Nanobody variants against Escherichia coli BolA

Target, the DNA-binding transcriptional regulator BolA: MMIRERIEEKLRAAFQPVFLEVVDESYRHNVPAGSESHFKVVLVSDRFTGERFLNRHRMIYSTLAEELSTTVHALALHTYTIKEWEGLQDTVFASPPCRGAGSIA

Starting nanobody, numbered sequentially along its chain: EVQLLESGGGEVQPGGSLRLSCAASGFSFSYSIMSWYRQAPGKQREWVSTISSRGNTLYAESVKGRFTISRDNAKNTLYLQMSSLRAEDTAVYYCAKVDLPAPANDIPNANYWGQGTLVTVKP

Here is the predicted structure of the unmutated complex.
């Protein structure tokens, strides 16, 4: 089982998210191909209601303690309640895409 | 993982209408922002329209009033209803998943695009 898939399974079980992305970003770092050491996590769950960001990260680090002690060097964590997720989407609609080299629209 | 498959393109006379569909899988469609883009031969891909998970919409000025974006979250499907079509609307149309969190003006990752469906508006 790939490390990414193991992270996904553990986070789904712990947080019952409505949205979860786990992206292996190791290629952005100076590491061997296939290292599975750097991950971006986007996790939307109402299990974070009333929790400050530091505690949300602590909950995730606790859930992934084994992976963090062995293979995973870094997690870029983006945590949201459903309401916060909807608010983030609203900010996208307040600033329409701009046009330019390499940009959309 | 993310899979997007556009359909509904074809040939149409000026002033005509087409409805594009995009079947989505491999991600939480209902909680994602979705967009349509298009690319005419020899030109850069351009943004057409965006729809939020709750149904809020934005349109490029060039299509406003003629195109309507919509979604069916139960079917994991994105739509683009095109009317009053003009020759300059001829392009390959792409369905795209918008990355969040990301800077608002970033191009989506290539894995977040479909293969496109061709719309040809006859001269």
């Amino acid at each position: 089982m790939m490390i990414r898939e193991r992270i996904e399974e553990k986070l789904r079980a712990a947080f019952q998210p409505v949205f979860l992305e786990v992206v292996d970003e190791s290629y952005r770092h100076n590491v061997p191909a296939g290292s599975e050491s750097h991950f971006k996590v986007v996790l939307v769950s109402d299990r974070f209601t009333g929790e400050r960001f530091l505690n949300r990260h602590r909950m995730i680090y606790s859930t992934l303690a084994e992976e963090l002690s062995t293979t995973v060097h870094a997690l870029a964590l983006h945590t949201y309640t459903i309401k916060e997720w909807e608010g983030l989407q609203d900010t996208v609609f307040a600033s329409p895409p701009c046009r330019g080299a390499g940009s959309i629209a | 993982e993310v899979q997007l498959l556009e359909s509904g393109g074809g040939e149409v006379q000026p002033g005509g209408s087409l409805r594009l569909s995009c079947a989505a899988s491999g991600f939480s469609f209902s909680y994602s922002i979705m967009s349509w883009y298009r690319q005419a031969p020899g030109k850069q891909r351009e943004w057409v329209s965006t729809i939020s998970s709750r149904g809020n919409t934005l349109y490029a000025e060039s299509v406003k009033g003629r195109f309507t974006i919509s979604r069916d979250n139960a079917k994991n499907t994105l739509y683009l209803q095109m009317s009053s079509l003009r020759a300059e609307d001829t392009a390959v149309y792409y369905c795209a998943k918008v990355d969040l969190p990301a800077p608002a003006n970033d191009i989506p990752n290539a894995n977040y695009w479909g293969q496109g469906t061709l719309v040809t508006v006859k001269p």

All structures and binding effects here are computer predictions, not measurements.

1. Following p.Ile33Leu, the nanobody is predicted to bind BolA slightly more weakly. In CDR1, Ile33 lies against target Gln89, Val92 and Phe93, while leucine keeps Gln89 and Phe93 but loses Val92. The binder also shifts, and its Leu100 leaves target Leu88. Moving the side chain's branch point may make for a poorer fit to the target helix in this setting. The starting design stays.

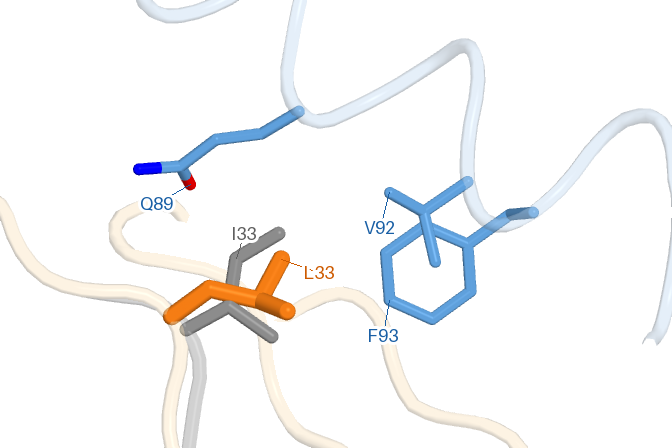
The p.Ile33Leu site, with the old side chain in gray, the new one in orange, and target Gln89, Val92 and Phe93 in blue. In every panel, a dashed line is a polar contact in that particular model; the description keeps to bonds found in a majority of the models.

2. Computed against the starting design, p.Leu58Gly + p.Leu100Pro + p.Ala102Gly + p.Ala104Lys is strongly negative for binding. Beforehand, binder Leu58 in CDR2 touches target Phe93, and binder Leu100 in CDR3 rests on target Trp85 and Leu88. Neither alanine has a lasting contact. The variant cannot be placed reliably on BolA, so lost hydrophobic contact and altered loop shape are both possible causes. Nothing is kept.

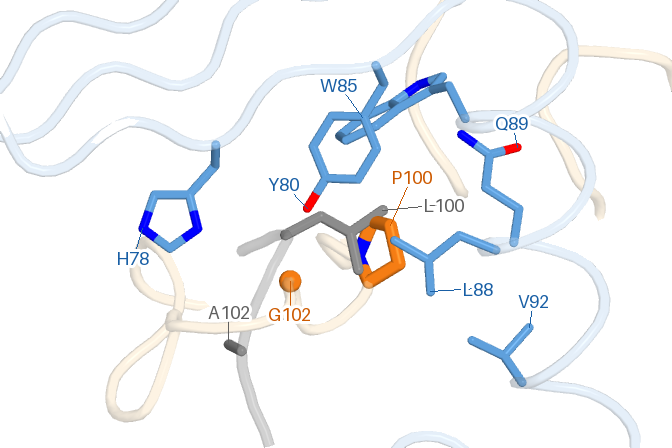
The p.Leu100Pro and p.Ala102Gly sites, with target His78, Tyr80, Trp85 and Leu88.

3. On its own, p.Leu100Pro is predicted to disfavor complex formation strongly. The leucine that meets target Trp85 and Leu88 is gone, and no dependable bound arrangement emerges. Proline restricts the backbone, and placing it directly before binder Pro101 may lock CDR3 into an unsuitable shape. This replacement could be enough to account for variant 2, and it is set aside.

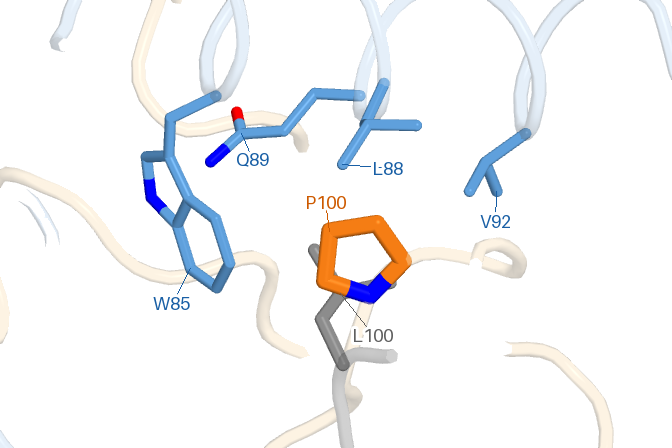
The p.Leu100Pro site, with target Trp85, Leu88, Gln89 and Val92.

4. Given p.Asn56Arg + p.Leu100Pro + p.Pro101Phe + p.Ala102Gly, predicted binding rises. Binder Pro101 touches target Val42 and His78, whereas Phe101 reaches Val42, Tyr80, Trp85 and Leu88, a hydrophobic patch well suited to an aromatic ring. Binder Pro100 keeps the leucine's contacts with target Trp85 and Leu88, perhaps tolerated because its neighbor is no longer proline or because Gly102 loosens the loop. Binder Arg56 meets target Phe93, as the asparagine does. No replacement can be credited separately, and all four pass into the best design so far.

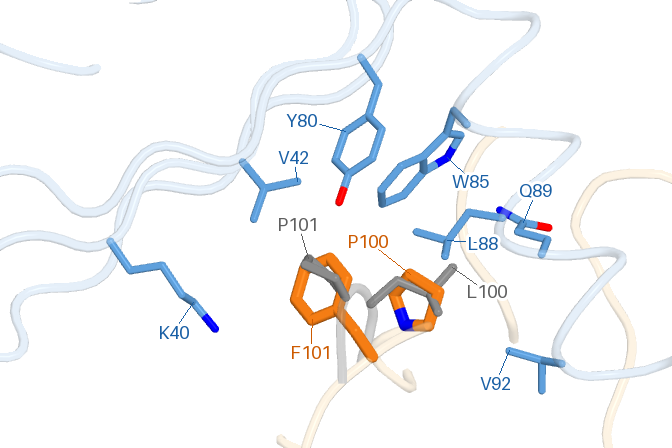
The p.Pro101Phe and p.Leu100Pro sites, with target Val42, Tyr80, Trp85 and Leu88.

5. Following p.Ala104Lys, the nanobody is expected to bind about as strongly as before. The alanine has no regular partner, while the lysine lies against Ile104 of the target, and their backbones share a hydrogen bond. As the binder moves, however, its Tyr31 loses side-chain contact with target Trp85 and its Lys97 leaves target Phe19. Gains and losses may cancel, and the replacement is not kept.

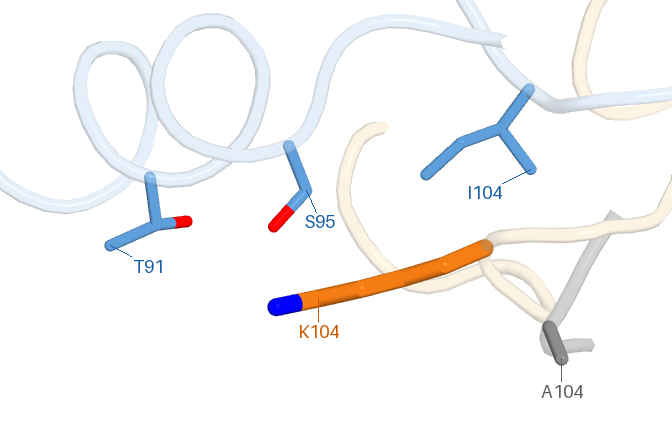
The p.Ala104Lys site, with target Thr91, Ser95 and Ile104.

6. Computed against the best design so far, p.Pro100Leu is essentially flat for binding. Both residues sit against target Trp85 and Leu88, although the binder settles differently. Either nonpolar side chain seems adequate in this loop, which suggests that the penalty in variant 3 depends on the surrounding sequence. Binder Pro100 stays.

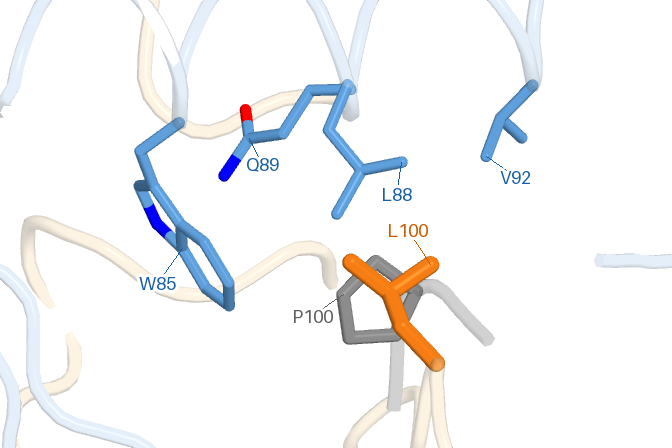
The p.Pro100Leu site, with target Trp85, Leu88, Gln89 and Val92.

7. The set p.Ser28Met + p.Thr50Leu + p.Ser53Gln + p.Ile107Leu is predicted to disfavor complex formation heavily. Before the change, binder Ser28 hydrogen-bonds to the backbone of target Val18, binder Ser53 bonds to target Gln89, and binder Thr50 touches target Phe93. Binder Ile107 has no persistent contact. The variant yields no trustworthy complex. Larger side chains may crowd these close polar sites, and methionine lacks the serine hydroxyl, but the causes cannot be separated. The set is dropped.

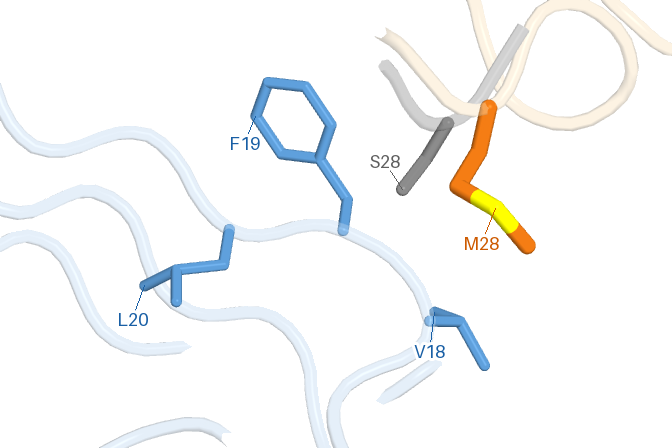
The p.Ser28Met site, with target Val18, Phe19 and Leu20.

8. With p.Leu58Gly + p.Asp99Ser + p.Ala104Lys + p.Pro108Ala, modelled binding rises. Binder Lys104 now lies along target Val92 and Phe93 and forms a main-chain hydrogen bond with Val92, contacts the alanine lacks. Replacing binder Asp99 removes a negative charge close to target Glu21, at the cost of a salt bridge to target Lys40. Binder Gly58 only grazes target Phe93, and position 108 remains without a stable partner. Reduced repulsion and the backbone pairing may both help, though the lysine alone is neutral in variant 5. All four are carried forward.

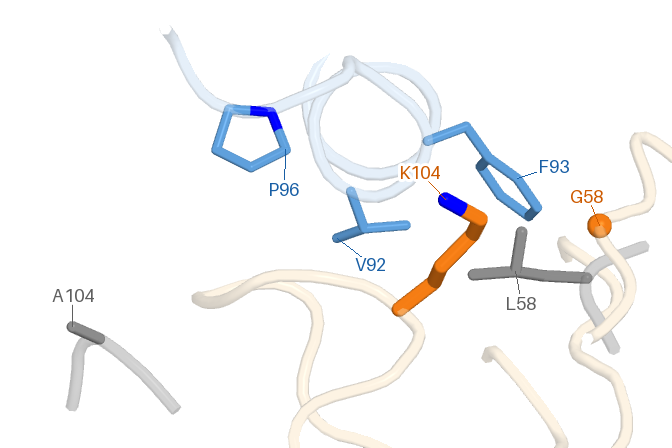
The p.Leu58Gly and p.Ala104Lys sites, with target Val92, Phe93 and Pro96.

9. After p.Asn111Gln, the nanobody is predicted to bind about as well as before. The asparagine makes no consistent contact, and the longer glutamine just brushes target Glu21. Binder Lys104 trades its hydrogen bond to target Val92 for one to the backbone of target Ala94. A conservative change at the rim plausibly offers little, and Asn111 stays.

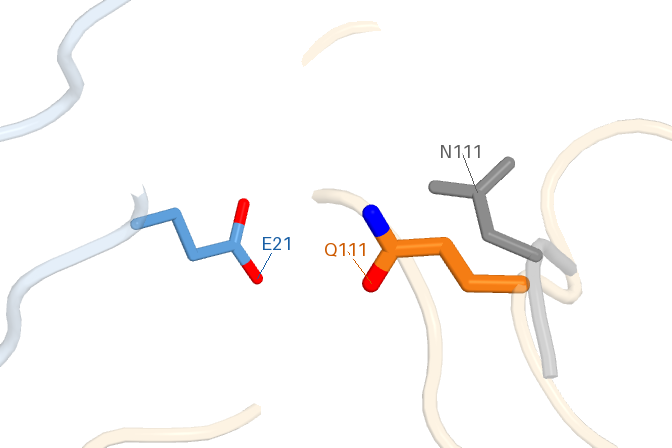
The p.Asn111Gln site, with target Glu21.

10. Computed against the best design so far, p.Ile33Leu is slightly positive for binding. Here binder Ile33 reaches only target Gln89 and Val92, and leucine adds Phe93. Binder Lys97 regains target Phe19, while binder Arg56 loses a salt bridge to target Asp90. Taken with variant 1, this suggests that the preferred isomer is whichever spans Gln89, Val92 and Phe93 in the current orientation. Leu33 is kept.

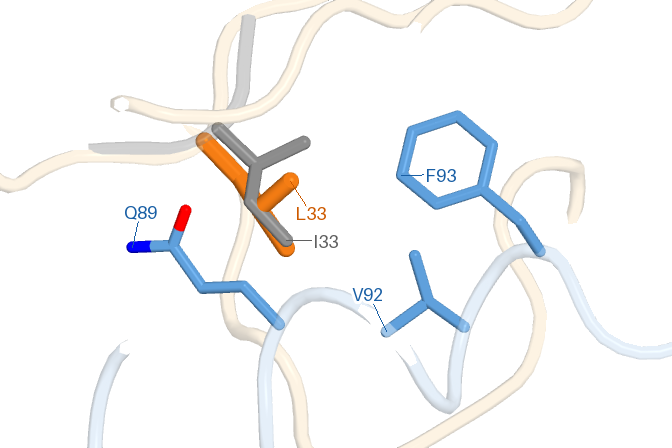
The p.Ile33Leu site, with target Gln89, Val92 and Phe93.

11. The set p.Gly58Lys + p.Lys104Pro + p.Asn109Ser + p.Ala110Val is expected to disfavor complex formation. Binder Lys58 gains contact with target Phe93, but Pro104 gives up target Val92 and Phe93 and touches target Gly102 instead. The main-chain hydrogen bond disappears, possibly because proline constrains the loop and has no amide hydrogen. Binder positions 109 and 110 remain unengaged, while Ser28 and Tyr31 both lose target Phe19. These losses may outweigh the gains, and the set is not kept.

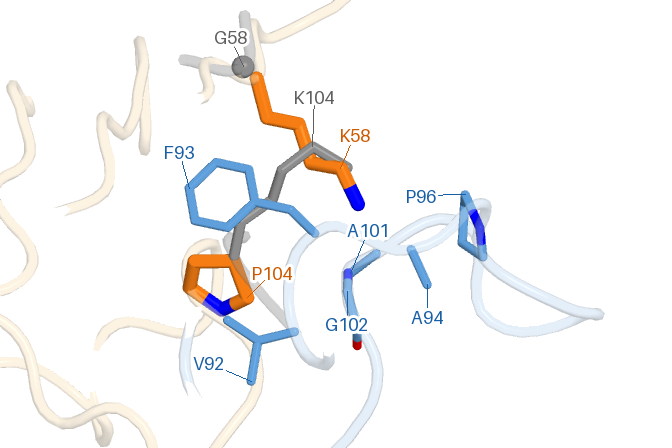
The p.Gly58Lys and p.Lys104Pro sites, with target Val92, Phe93, Ala94 and Gly102.

12. Given p.Tyr31Val + p.Ser52Met + p.Ser53Asn + p.Arg56Ile, predicted binding drops sharply. In the best design so far, binder Tyr31 covers target Val18 and Phe19, and its backbone hydrogen-bonds to target Trp85 and Gln89. Binder Ser53 also bonds to that glutamine, while Ser52 and Arg56 meet target Phe93. No credible placement is found for the variant. Disturbing CDR1 and CDR2 together may undo the network around Gln89. All four are discarded.

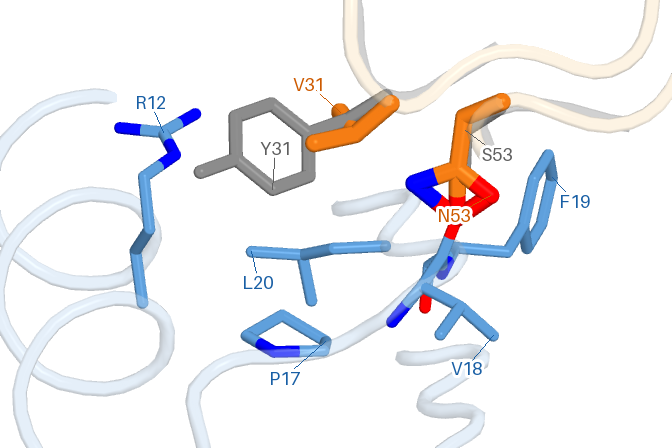
The p.Tyr31Val and p.Ser53Asn sites, with the old binder overlaid on the new pose, and target Arg12, Val18 and Phe19.

13. Following p.Ser52His + p.Gly58Phe + p.Pro100Ser + p.Lys104Ile, the nanobody is predicted to bind more weakly. Binder position 100 leaves target Trp85, Leu88 and Gln89 to hydrogen-bond with target Glu21 and Lys40. Binder His52 exchanges target Phe93 for a bond to Thr91, binder Phe58 meets target Val92, and binder Ile104 pairs with the backbone of target Phe93. In the shifted complex, binder Tyr31 loses its backbone bonds to target Trp85 and Gln89. The new polar contacts apparently do not repay these losses, and the set is dropped.

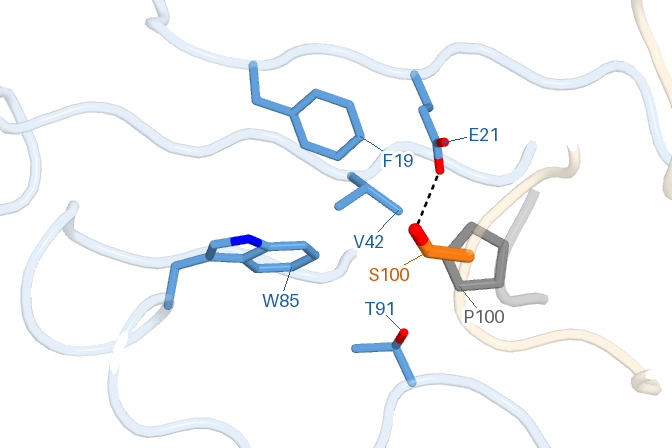
The p.Pro100Ser site, with the old binder overlaid on the new pose, and target Phe19, Glu21, Val42 and Trp85.

14. Computed against the best design so far, p.Tyr31Val + p.Ser32Ile + p.Phe101Asp + p.Pro103Phe is strongly negative for binding. Binder Asp101 abandons target Val42, Tyr80 and Leu88, forming a salt bridge with target Lys40 but approaching the like charge of target Glu25. Binder Val31 keeps its backbone bonds yet loses target Val18. Binder Ile32 settles against target Phe19 and Trp85, and binder Phe103 against target Leu88 and Val92. This added contact may be too little to offset the lost aromatic rings and the new charge. Nothing is kept.

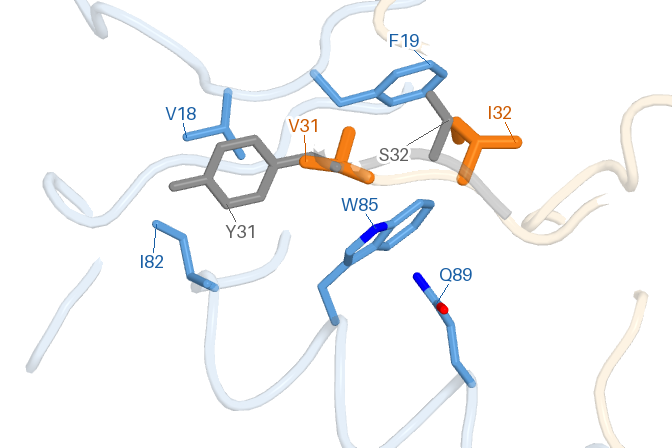
The p.Tyr31Val and p.Ser32Ile sites, with target Val18, Phe19, Trp85 and Gln89.

15. The set p.Leu33Ile + p.Arg56Asn + p.Pro100Ile + p.Lys104Ala is predicted to disfavor complex formation strongly. Binder Ile33 loses target Phe93, and binder Ala104 lacks the main-chain bond to target Val92. Binder Ile100 retains the proline's partners, and Asn56 adds a hydrogen bond to target Asp90. Elsewhere, binder Ser52 leaves target Phe93 and binder Arg54 loses its salt bridge to target Glu86. These modest changes do not fully explain so large a fall. The set is discarded.

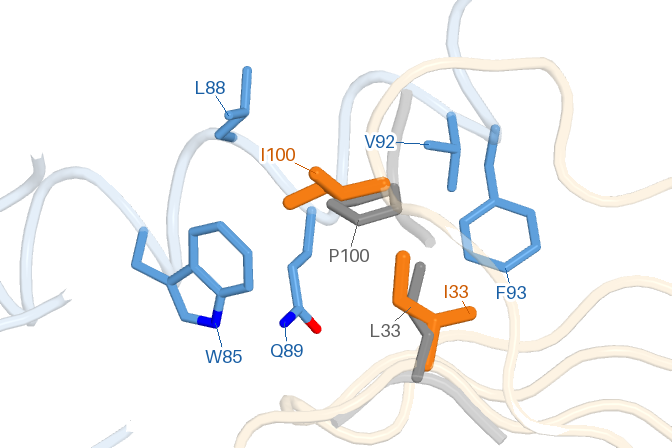
The p.Pro100Ile and p.Leu33Ile sites, with target Trp85, Leu88, Gln89, Val92 and Phe93.

16. With p.Ser28Thr + p.Phe101Ser + p.Lys104Ala + p.Ala110Gly, computed binding stays roughly level. Binder Thr28 only skims target Val18 and Phe19, binder Ser101 retains just target Leu88, and binder Gly110 grazes target Glu21 and Lys40. The complex rearranges so that binder Ala104 pairs with the backbone of target Ala101, and the nanobody's framework Tyr37 engages target Arg99 and Gly100. These contacts near BolA's C-terminus may compensate for the losses. The best design so far is unchanged.

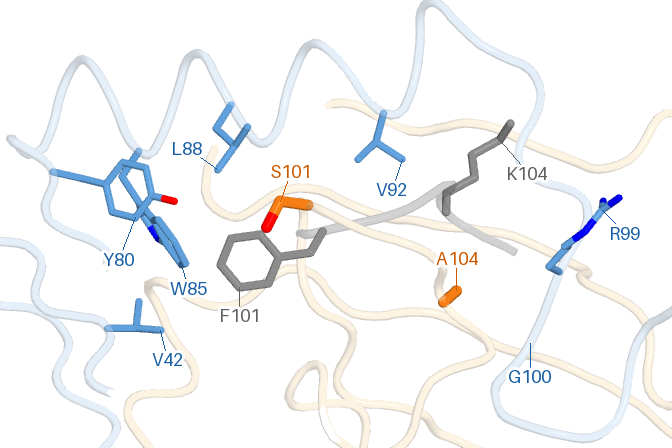
The p.Phe101Ser and p.Lys104Ala sites, with target Val42, Tyr80, Leu88, Arg99 and Gly100.

17. Following p.Ser28Thr + p.Tyr31Asp + p.Phe101Ser + p.Pro103Gly, the nanobody is predicted to bind far more weakly. No reliable complex is obtained. Binder Thr28 and Ser101 are tolerated in variant 16, although with different companions, so suspicion falls on the other two. Binder Asp31 puts a charge where tyrosine covers target Val18 and Phe19, and Gly103 may slacken CDR3 where proline lightly touches target Val92. The set is not kept.

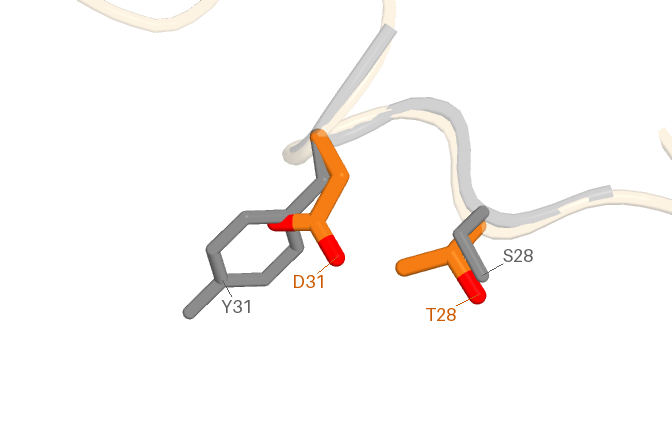
The p.Tyr31Asp and p.Ser28Thr sites, with the old binder overlaid on the new pose.

The best design overall is variant 10, which also carries the replacements of variants 4 and 8. Its interface is modelled with confidence, and its predicted binding is far better than that of the starting nanobody.

Final sequence: EVQLLESGGGEVQPGGSLRLSCAASGFSFSYSLMSWYRQAPGKQREWVSTISSRGRTGYAESVKGRFTISRDNAKNTLYLQMSSLRAEDTAVYYCAKVSPFGPKNDIANANYWGQGTLVTVKP

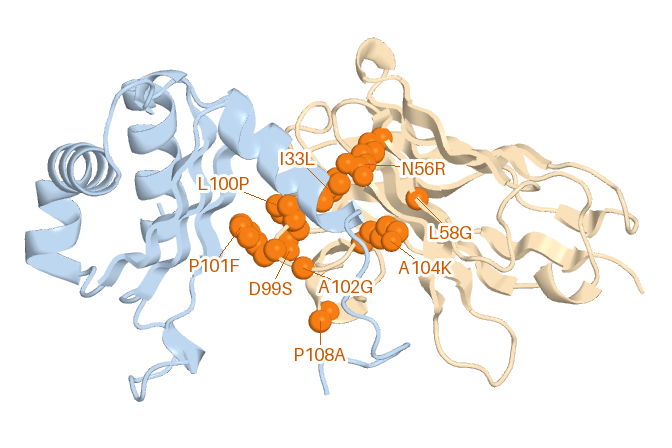
The whole final complex, with the target in pale blue, the binder in pale orange, and side chains that differ from the start as orange spheres.

The predictions favor a binder that covers BolA's helical stretch from Trp85 to Phe93 together with the neighboring strands. In CDR1, that means a small hydrogen-bonding Ser28 and an aromatic Tyr31 at target Val18 and Phe19, plus an aliphatic residue at 33 spanning target Gln89, Val92 and Phe93. In CDR2, compact Thr50 and Ser52 join Arg56 around target Phe93, binder Ser53 bonds to target Gln89, and binder Arg54 supplies positive charge for target Glu86 and Asp90.

In CDR3, the favored combination has Lys97 paired with target Glu21 and a neutral residue at 99. It places proline or leucine at 100 against target Trp85 and Leu88, and phenylalanine at 101 over target Val42, Tyr80 and Leu88, although serine is tolerated there in a rearranged complex. Binder Lys104 adds backbone pairing with target Val92.

The predictions disfavor consecutive prolines at binder positions 100 and 101, as well as combinations that put aspartate at 31 or 101, bulkier residues at 50, 52 or 53, or proline at 104. Most of these preferences come from grouped replacements, and even a single replacement can change its effect as the rest of the binder changes.